Q: The target is a phage protein from Veillonella, possibly one domain of it: MKKIECNYFGQGQYIYFNISRLAQLEQAIGVKAMELITTVPGLTELLHAFSIGLAHEQRQTPNWYANRIDELLEEGVTFDELSTVVLKALIGSGLLGKKAYAMAFPDEAVESDNEEVKN

The starting binder is a nanobody of 113 residues: DVQLQASGGGSVQAGGSLRLSCVASQNLDSNWILGWYRQVPGSQRERVALIFGGFTAYAGSVEGRFTISRDNAKNSIYLQMNNLKPEDSAVYYCRAFDEDSYWGQGTQVTVSS

Predicted structure:
Amino acid sequence: MKKIECNYFGQGQYIYFNISRLAQLEQAIGVKAMELITTVPGLTELLHAFSIGLAHEQRQTPNWYANRIDELLEEGVTFDELSTVVLKALIGSGLLGKKAYAMAFPDEAVESDNEEVKN
Amino acid sequence: DVQLQASGGGSVQAGGSLRLSCVASQNLDSNWILGWYRQVPGSQRERVALIFGGFTAYAGSVEGRFTISRDNAKNSIYLQMNNLKPEDSAVYYCRAFDEDSYWGQGTQVTVSS
Repeated sequence: MKKIECNYFGQGQYIYFNISRLAQLEQAIGVKAMELITTVPGLTELLHAFSIGLAHEQRQTPNWYANRIDELLEEGVTFDELSTVVLKALIGSGLLGKKAYAMAFPDEAVESDNEEVKN
Repeated sequence: DVQLQASGGGSVQAGGSLRLSCVASQNLDSNWILGWYRQVPGSQRERVALIFGGFTAYAGSVEGRFTISRDNAKNSIYLQMNNLKPEDSAVYYCRAFDEDSYWGQGTQVTVSS
């Protein structure tokens, strides 16, 4: 999986999804993670994505993230900016297979073994 | 600080094709997510297609009929729309986003039955 830089909730943080986190997310929001990639996520989906994908940085609820996002919106951060980091983390999870990952992150293909994209 | 100029909209009969174009004011590397969105009055804007590096994804309603592509030499993003249906009628917006999000001005697509 790929770790995506996310400074909105603390400096030097990163968000990511492995299979366990994807399963938690799907159960929490009631839809498949693939649908979040192909559509614009709603507010509830975004809050759960941050709560789960940042669980290693802080163990906080979707409500905690909602309060932080209120502050970010007042500072001029947009919903689109917040959803972009989640979208990249979902694509970077490897859910879509090795070919899709290599297409999304071509620079990583030269980093591991030069034969296939690795993380 | 990126400007996007959308074009290629128009009126066609159902079953027809259109190709939308979007020219960016600067080169957009593989780190940018590029996409096409559409909106009918009174509804939320919906994502139709995205391209990120070489990865593409489509809304289920257009899969198999629409193709997103990019031409880095021309700083351009395209949406080839085939087998158009009246429900595809909308204003289509191109978008480029990384940490910031930039939108084109929109281009109207009208599909008559």

How does it sit?

A: Every structure and binding outcome here comes from computation rather than experiment. Numbering is sequential along each chain, not by an antibody scheme.

The nanobody meets a mostly helical surface. In CDR2, Phe55 lies against a hydrophobic patch formed by target Ile37, Ile91, Leu96, Ala100, Met103 and Ala104. Phe52 covers target Lys88, Ile91, Ala104 and Phe105, and Gly54 makes a backbone hydrogen bond with target Met103. In CDR1, Ile33 rests on target Leu87 and Lys88, and the Asn31 backbone hydrogen-bonds to that lysine. Framework Arg47 bonds to the target backbone at Ile37 and Thr39.

In CDR3, Arg95 and Asp98 form salt bridges with target Asp80 and Lys88 respectively. Phe97 touches target Thr84, and Asp100 sits near the like-charged target Glu81.

Q: What happens in the first trial, with Asn31Gln, Gly53Trp, Ala57His and Phe97Ser?

A: The modelled interaction gets weaker, and no reliable pose emerges. Gly53 and Ala57 in CDR2 only graze the target, so large rings there may crowd it, while serine offers target Thr84 less surface than Phe97. No single swap can be blamed. The starting design remains the parent sequence, the best so far on which each trial builds.

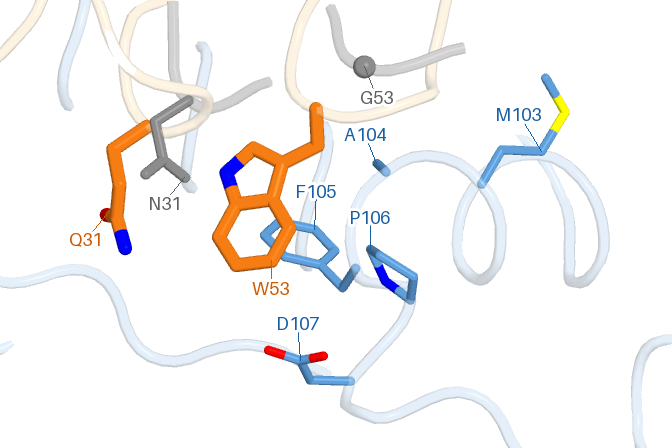
Gly53Trp and Asn31Gln near target Met103 to Asp107, with old side chains gray, new ones orange and target residues blue. These views use one predicted model apiece and draw its polar contacts as dashes; the text follows the consensus of the predictions, so the two can differ.

Q: And Gly53Asn, Gly54Glu, Ala59Val and Phe97Leu?

A: This set is predicted to strengthen binding. Where glycine hardly touched, Asn53 hydrogen-bonds to the backbone of target Ala104 and packs against Ala104 and Pro106. Glu54 keeps the backbone bond to target Met103 and adds packing there. Leu97 reaches target Asp80 as well as Thr84, while Val59 in CDR2 makes no lasting contact. The added contacts plausibly share the credit, and all four swaps enter the parent sequence.

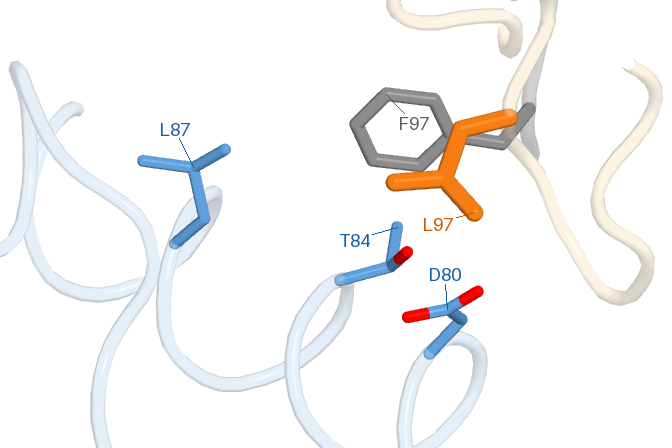
Phe97Leu beside target Asp80, Thr84 and Leu87.

Q: How do Ile33Gln and Tyr58Ser fare?

A: They score far below the parent sequence, with no dependable pose. Ile33 packs on target Thr84, Leu87 and Lys88, a largely nonpolar contact that glutamine's amide probably suits poorly. Tyr58 in CDR2 only brushes target Thr38, though its loss could matter too.

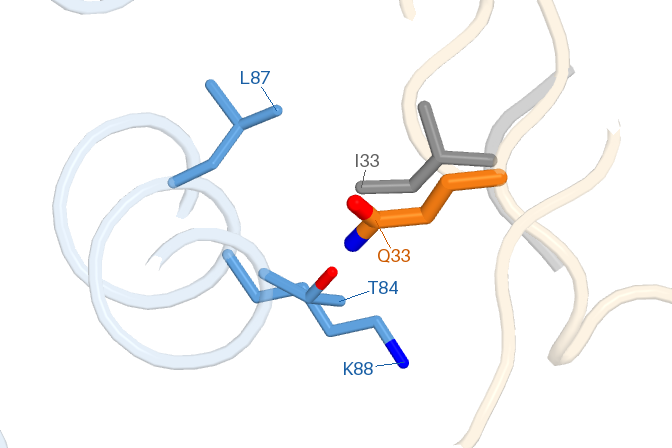
Ile33Gln, overlaid on the earlier pose, with target Thr84, Leu87 and Lys88.

Q: What about Ala57Gln with Arg95Asn?

A: Predicted binding is about unchanged. The longer Gln57 packs against target Ile37 and Thr38, which alanine scarcely reaches, but Asn95 loses the salt bridge to target Asp80. Gain and loss may cancel, or both may be small. Neither swap is kept.

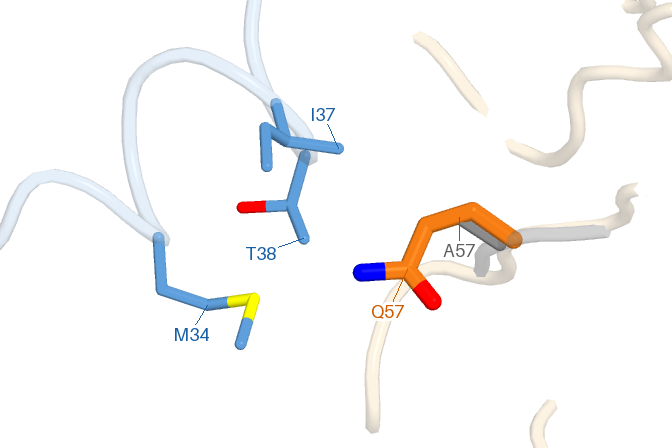
Ala57Gln beside target Met34, Ile37 and Thr38.

Q: What comes of Leu97Pro and Asp100Gly?

A: The modelled interaction gets much stronger. Gly100 removes a negative charge near target Glu81 and just grazes Thr78. Pro97 keeps contact with target Asp80 and gives up Thr84, which binder Asp98 now packs against. Binder Asn53 loses its packing on target Ala104. Relief of repulsion and a stiffer CDR3 are both plausible causes, and both swaps are carried forward.

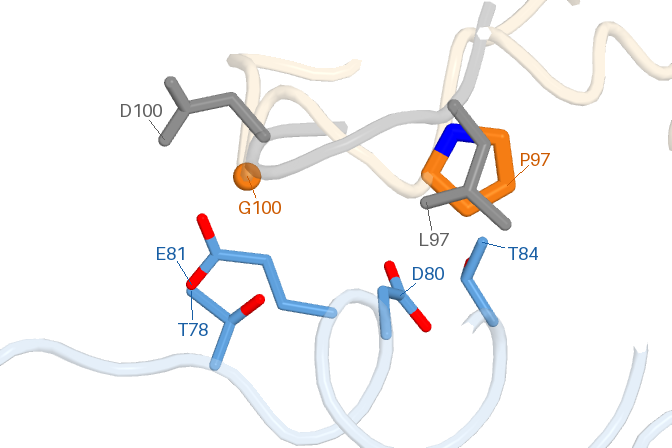
Leu97Pro and Asp100Gly with target Thr78, Asp80, Glu81 and Thr84.

Q: And Ile33Met, Tyr58Ala, Pro97Leu and Asp98Ser?

A: This variant is expected to be a weaker binder. Met33, Ala58 and Leu97 touch the same target residues as their predecessors. Ser98, however, loses aspartate's salt bridge to target Lys88 and its hydrogen bond and packing with Thr84. Binder Arg47 also slips off target Val40, while Arg95 gains packing on target Asp80. Position 98 is the most visible loss, though it is not isolated.

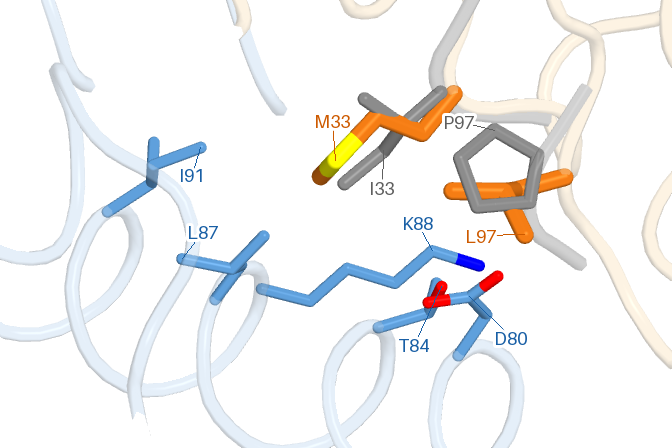
Ile33Met and Pro97Leu with target Asp80, Thr84, Leu87 and Lys88.

Q: What do Asn31Phe, Phe55Leu, Arg95Lys and Asp98Phe do?

A: They are predicted to weaken binding sharply, and the complex has no trustworthy pose. Leucine offers the hydrophobic patch less surface than Phe55, and Phe98 cannot pair with target Lys88. Lys95 keeps its charge, and Asn31 bonds through its backbone, so those swaps are harder to judge.

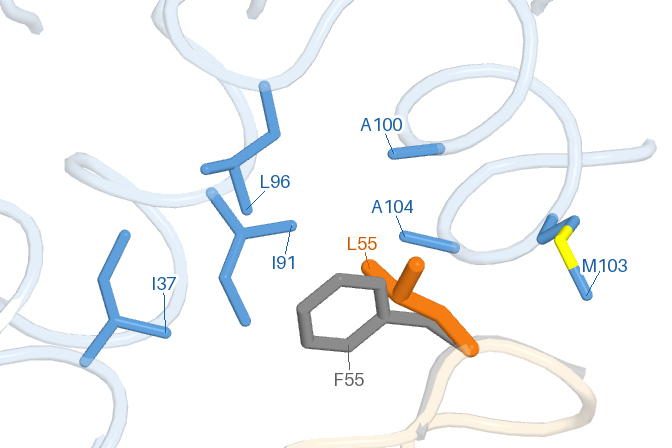
Phe55Leu, overlaid on the earlier pose, with target Ile37, Ile91, Leu96 and Met103.

Q: How about Phe52Leu, Arg95Thr, Pro97Glu and Gly100Arg?

A: The modelled interaction gets much weaker, and the pose shifts. Leu52 touches target Lys88 and Ile91 but loses Ala104 and Phe105. Thr95 drops the salt bridge, Glu97 leaves target Asp80, perhaps repelled, and Arg100 finds no steady partner. Binder Leu50 in CDR2 gains packing on target Leu87, but Ile33, Arg47 and Asn53 each lose a contact.

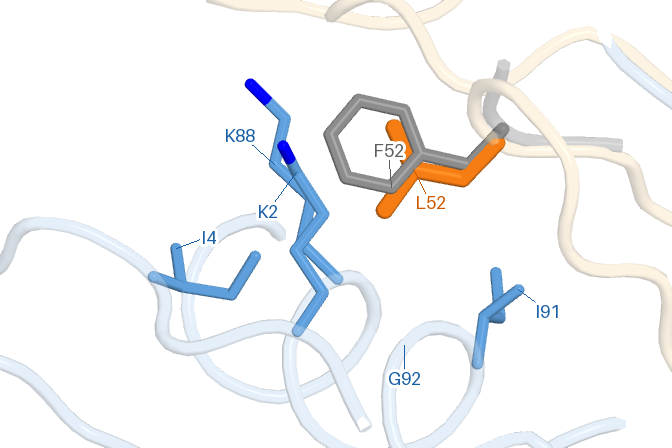
Phe52Leu with target Lys88, Ile91 and Gly92, the old binder overlaid on the new pose.

Q: And Phe52Trp with Glu99Arg?

A: The pair scores above the parent sequence. Trp52 keeps target Lys88, Ala104 and Phe105 and adds Ile91, suggesting that the broader ring fills this site better. Position 99 in CDR3 has no steady contact before or after, although its charge reversal could act at a distance. Binder Asn31 and Asp98 lose their bonds to target Lys88, and Asp98 gains packing on target Glu81. Both swaps are adopted.

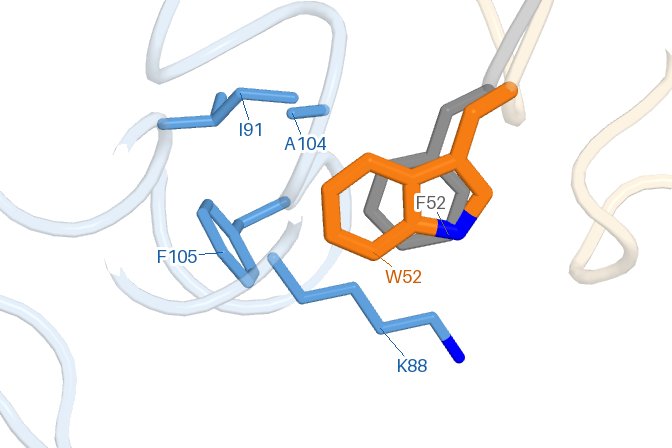
Phe52Trp among target Lys88, Ile91, Ala104 and Phe105.

Q: What follows from Trp52Phe and Asn53Gly?

A: Together they are predicted to weaken binding. Phe52 reaches the same target residues as tryptophan, with a smaller ring. Gly53 loses the hydrogen bond to target Ala104 and the packing on Pro106, which may be the main cost. Binder Asn31 regains its bond to target Lys88 without making up the difference.

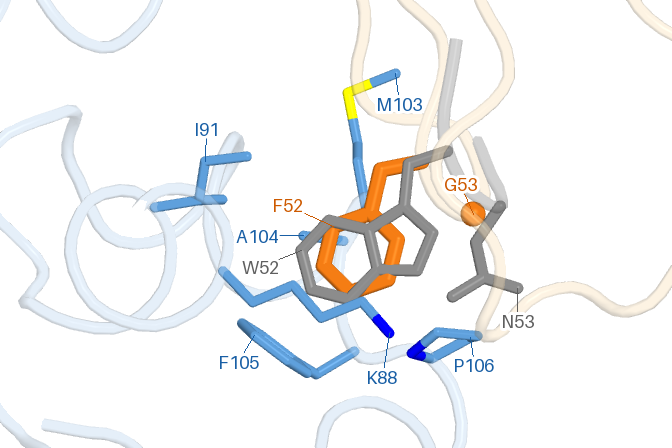
Trp52Phe and Asn53Gly with target Ile91, Ala104, Phe105 and Pro106.

Q: And Ile33Asp with Glu54Met?

A: A much weaker binder is expected, with no reliable pose. Aspartate puts a charge where Ile33 meets target Leu87, probably a costly place to shed water, even with Lys88 nearby. Methionine could in principle keep Glu54's backbone bond, so position 33 is the likelier cause.

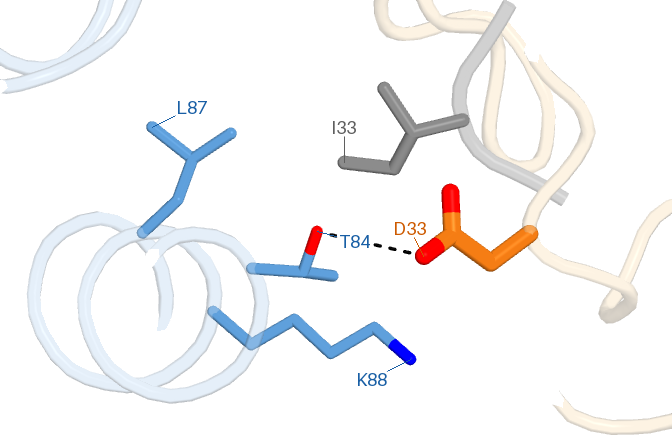
Ile33Asp facing target Thr84, Leu87 and Lys88.

Q: What about Ile33Lys, Trp52Met, Phe55Met and Tyr58Glu?

A: These score far below the parent sequence, and the binder cannot be placed with confidence. Flexible methionines replace both rings around target Ile91, and Lys33 brings a positive charge toward target Lys88. Any of these could disrupt the central packing, and the part played by Glu58 is unclear.

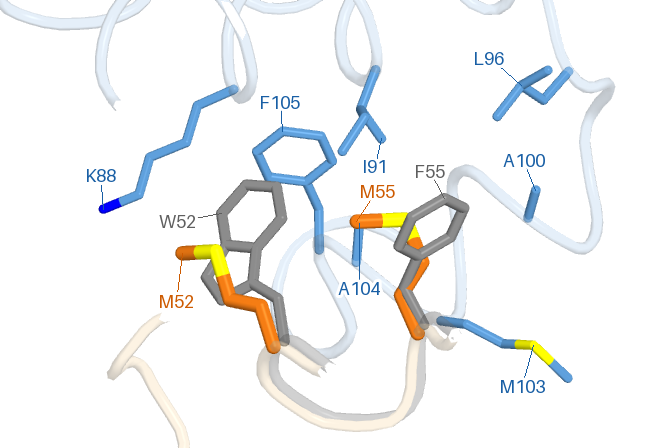
Phe55Met and Trp52Met, overlaid on the earlier pose, with target Ile91, Leu96, Met103 and Phe105.

Q: How do Leu50Tyr, Phe55Pro, Arg95Ile and Asp98Asn turn out?

A: The modelled interaction gets far weaker, leaving no credible pose. Proline removes the Phe55 ring and may bend CDR2. Tyrosine may be too large where Leu50 skims target Ile37 and Leu87. Ile95 cannot form a salt bridge with target Asp80, and Asn98 loses a charge while keeping a similar shape.

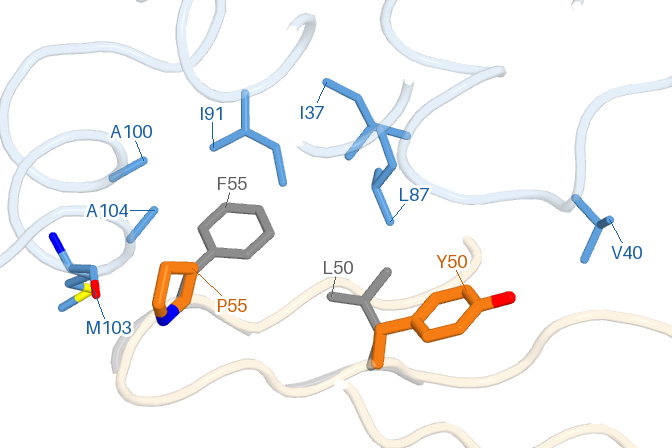
Phe55Pro and Leu50Tyr, overlaid on the earlier pose, with target Ile37, Leu87, Ile91 and Met103.

Q: And Ile33Val with Phe55Thr?

A: They are predicted to weaken binding greatly, again without a dependable pose. Valine trims just one carbon from Ile33, whereas small, polar threonine would leave much of the patch under Phe55 uncovered. That makes position 55 the stronger suspect.

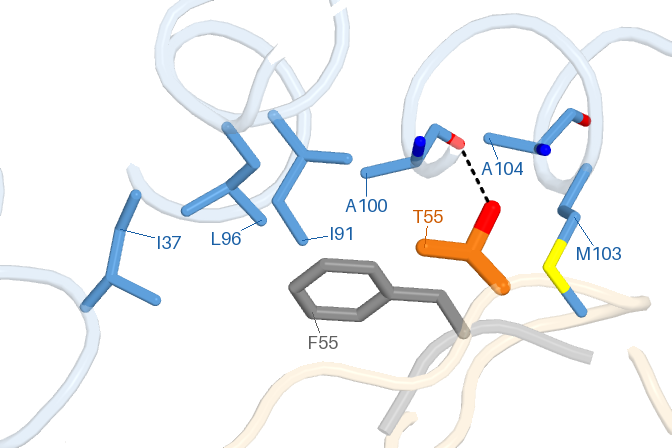
Phe55Thr facing target Ile37, Ile91, Leu96 and Met103.

Q: What happens with Asn53Trp and Asp98Lys?

A: The variant scores far below the parent sequence, and its placement is uncertain. Tryptophan removes the amide at target Ala104 and may not fit beside Pro106; the first trial also lacks a firm pose with Trp53. Lys98 reverses the charge of a residue that packs on target Glu81 and Thr84, and might be repelled by Lys88.

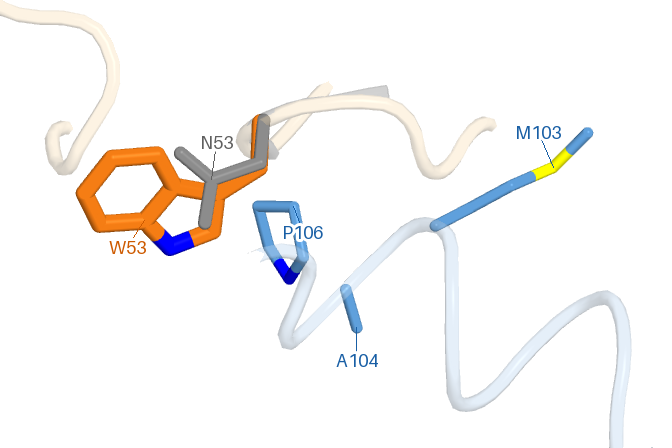
Asn53Trp, overlaid on the earlier pose, with target Met103, Ala104 and Pro106.

Q: And Asn31Glu, Leu50Ile, Phe55Leu and Tyr58Phe?

A: This is expected to be a far weaker binder. Leu55 stays on the hydrophobic patch but no longer reaches target Ile37, and Glu31 lands near the like-charged target Asp107. Ile50 and Phe58 remain marginal contacts. Binder Asp98 trades packing on target Glu81 for a salt bridge with Lys88. Poorer filling and repulsion may both contribute.

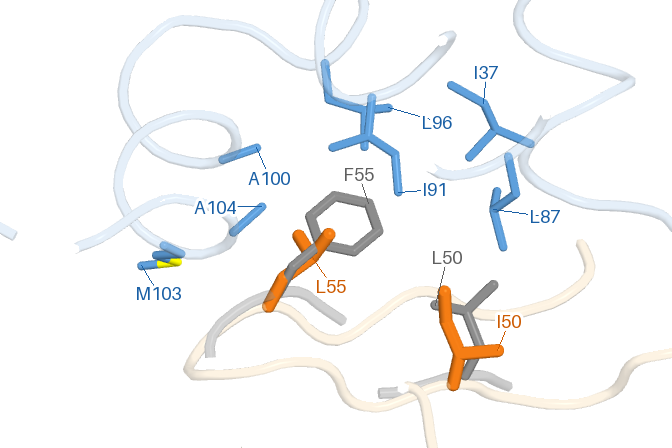
Phe55Leu and Leu50Ile with target Ile37, Leu87, Ile91 and Met103.

Q: What about Glu54Arg and Pro97Ser?

A: The modelled interaction gets weaker. Arg54 keeps glutamate's contacts with target Met103. Ser97 leaves target Asp80 to hydrogen-bond and pack with Thr84, and binder Asp98 loses its packing on target Glu81 and Thr84. Binder Asn31, Arg47 and Leu50 each gain a contact, so contacts alone do not explain the decline. Losing proline's rigidity is one possibility.

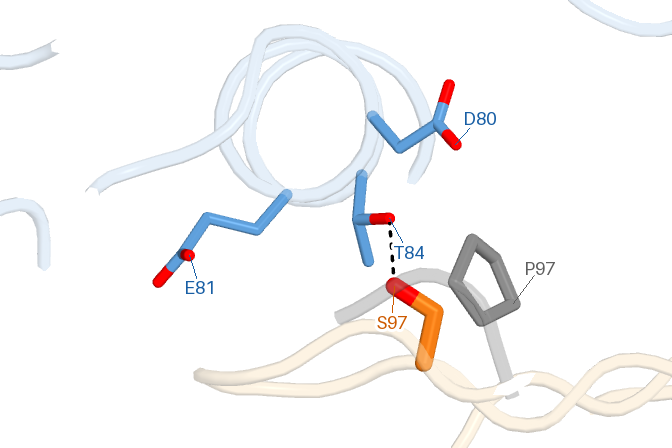
Pro97Ser with target Asp80, Glu81 and Thr84, the old binder overlaid on the new pose.

Q: How do Ile33Ser and Trp52Phe compare?

A: They score far below the parent sequence. Ser33 loses target Leu87 and only skims Thr84 and Lys88, while Phe52 loses target Ile91. Binder Arg47 and Asp98 also shed packing. New contacts from framework Tyr37 to target Asp80 and from binder Leu50 to target Leu87 do not compensate. Since earlier parent sequences tolerate Phe52, the serine probably costs more.

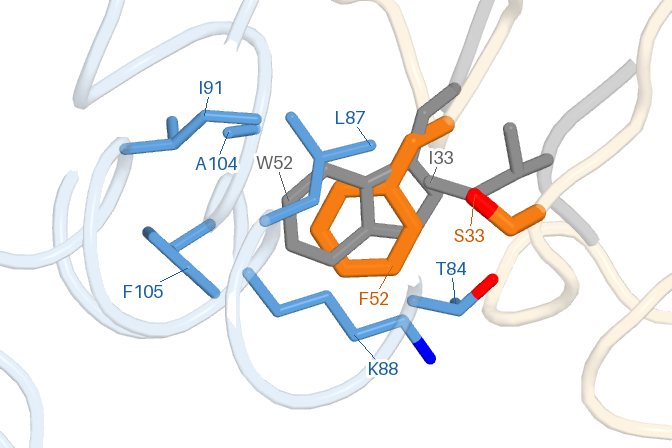
Trp52Phe and Ile33Ser with target Thr84, Leu87, Lys88 and Ile91.

Q: And Glu54Pro with Tyr58Glu?

A: A large weakening of binding is predicted, with no reliable pose. Proline lacks a backbone NH and restricts the loop, so it could break position 54's backbone bond with target Met103 and displace neighboring Phe55. Glu58 replaces a ring that only brushes target Thr38, and its share is unknown.

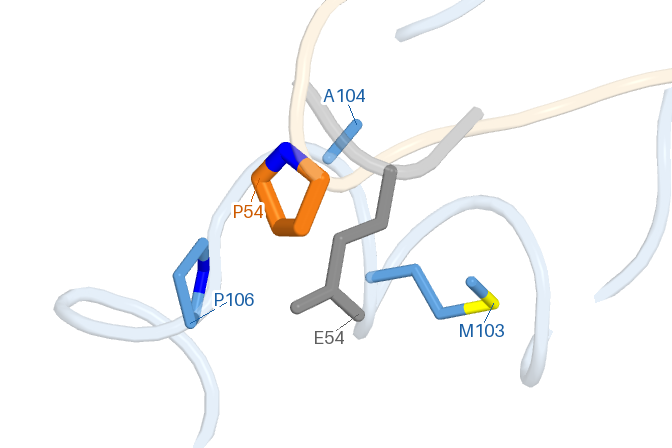
Glu54Pro near target Met103, Ala104 and Pro106.

Q: Which design comes out best overall?

A: The one from the ninth trial, which scores far above the start and has a confidently predicted interface. It carries Phe52Trp, Gly53Asn, Gly54Glu, Ala59Val, Phe97Pro, Glu99Arg and Asp100Gly.

Its sequence is: DVQLQASGGGSVQAGGSLRLSCVASQNLDSNWILGWYRQVPGSQRERVALIWNEFTAYVGSVEGRFTISRDNAKNSIYLQMNNLKPEDSAVYYCRAPDRGSYWGQGTQVTVSS

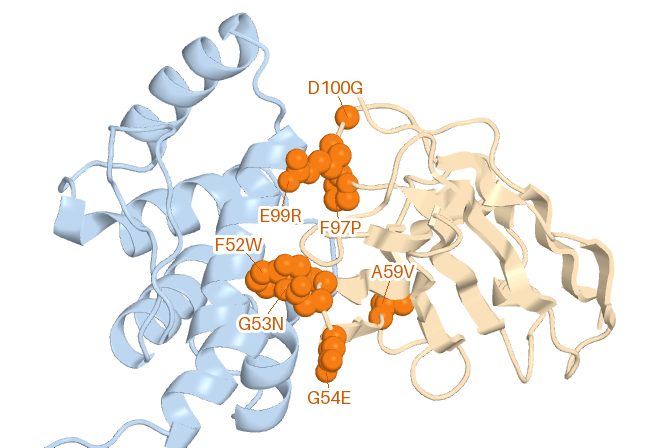
The final complex, with the target pale blue, the binder pale orange and side chains that differ from the start as orange spheres.

Q: What does this target want from a binder?

A: The predictions favor a hydrophobic center: Phe55 on the patch around target Ile37, Ile91 and Met103, a broad ring such as Trp52 between target Lys88 and Phe105, and Ile33 against target Leu87. Around it, they favor backbone recognition, with Asn53 bonding to target Ala104, position 54 to target Met103, and Arg47 to target Ile37 and Thr39.

In CDR3, the preferred combination is Pro97 by target Asp80, Asp98 on target Thr84 and uncharged Gly100 in place of an acid near target Glu81. Arg95 pairs with target Asp80, though one variant loses that bridge at no net predicted cost.

The patterns to avoid are polar or charged residues at 33, nonaromatic ones at 52 or 55, tryptophan at 53, proline at 54 or 55, and acids close to target Glu81 or Asp107. Because every trial combines swaps, these preferences are inferences about each position.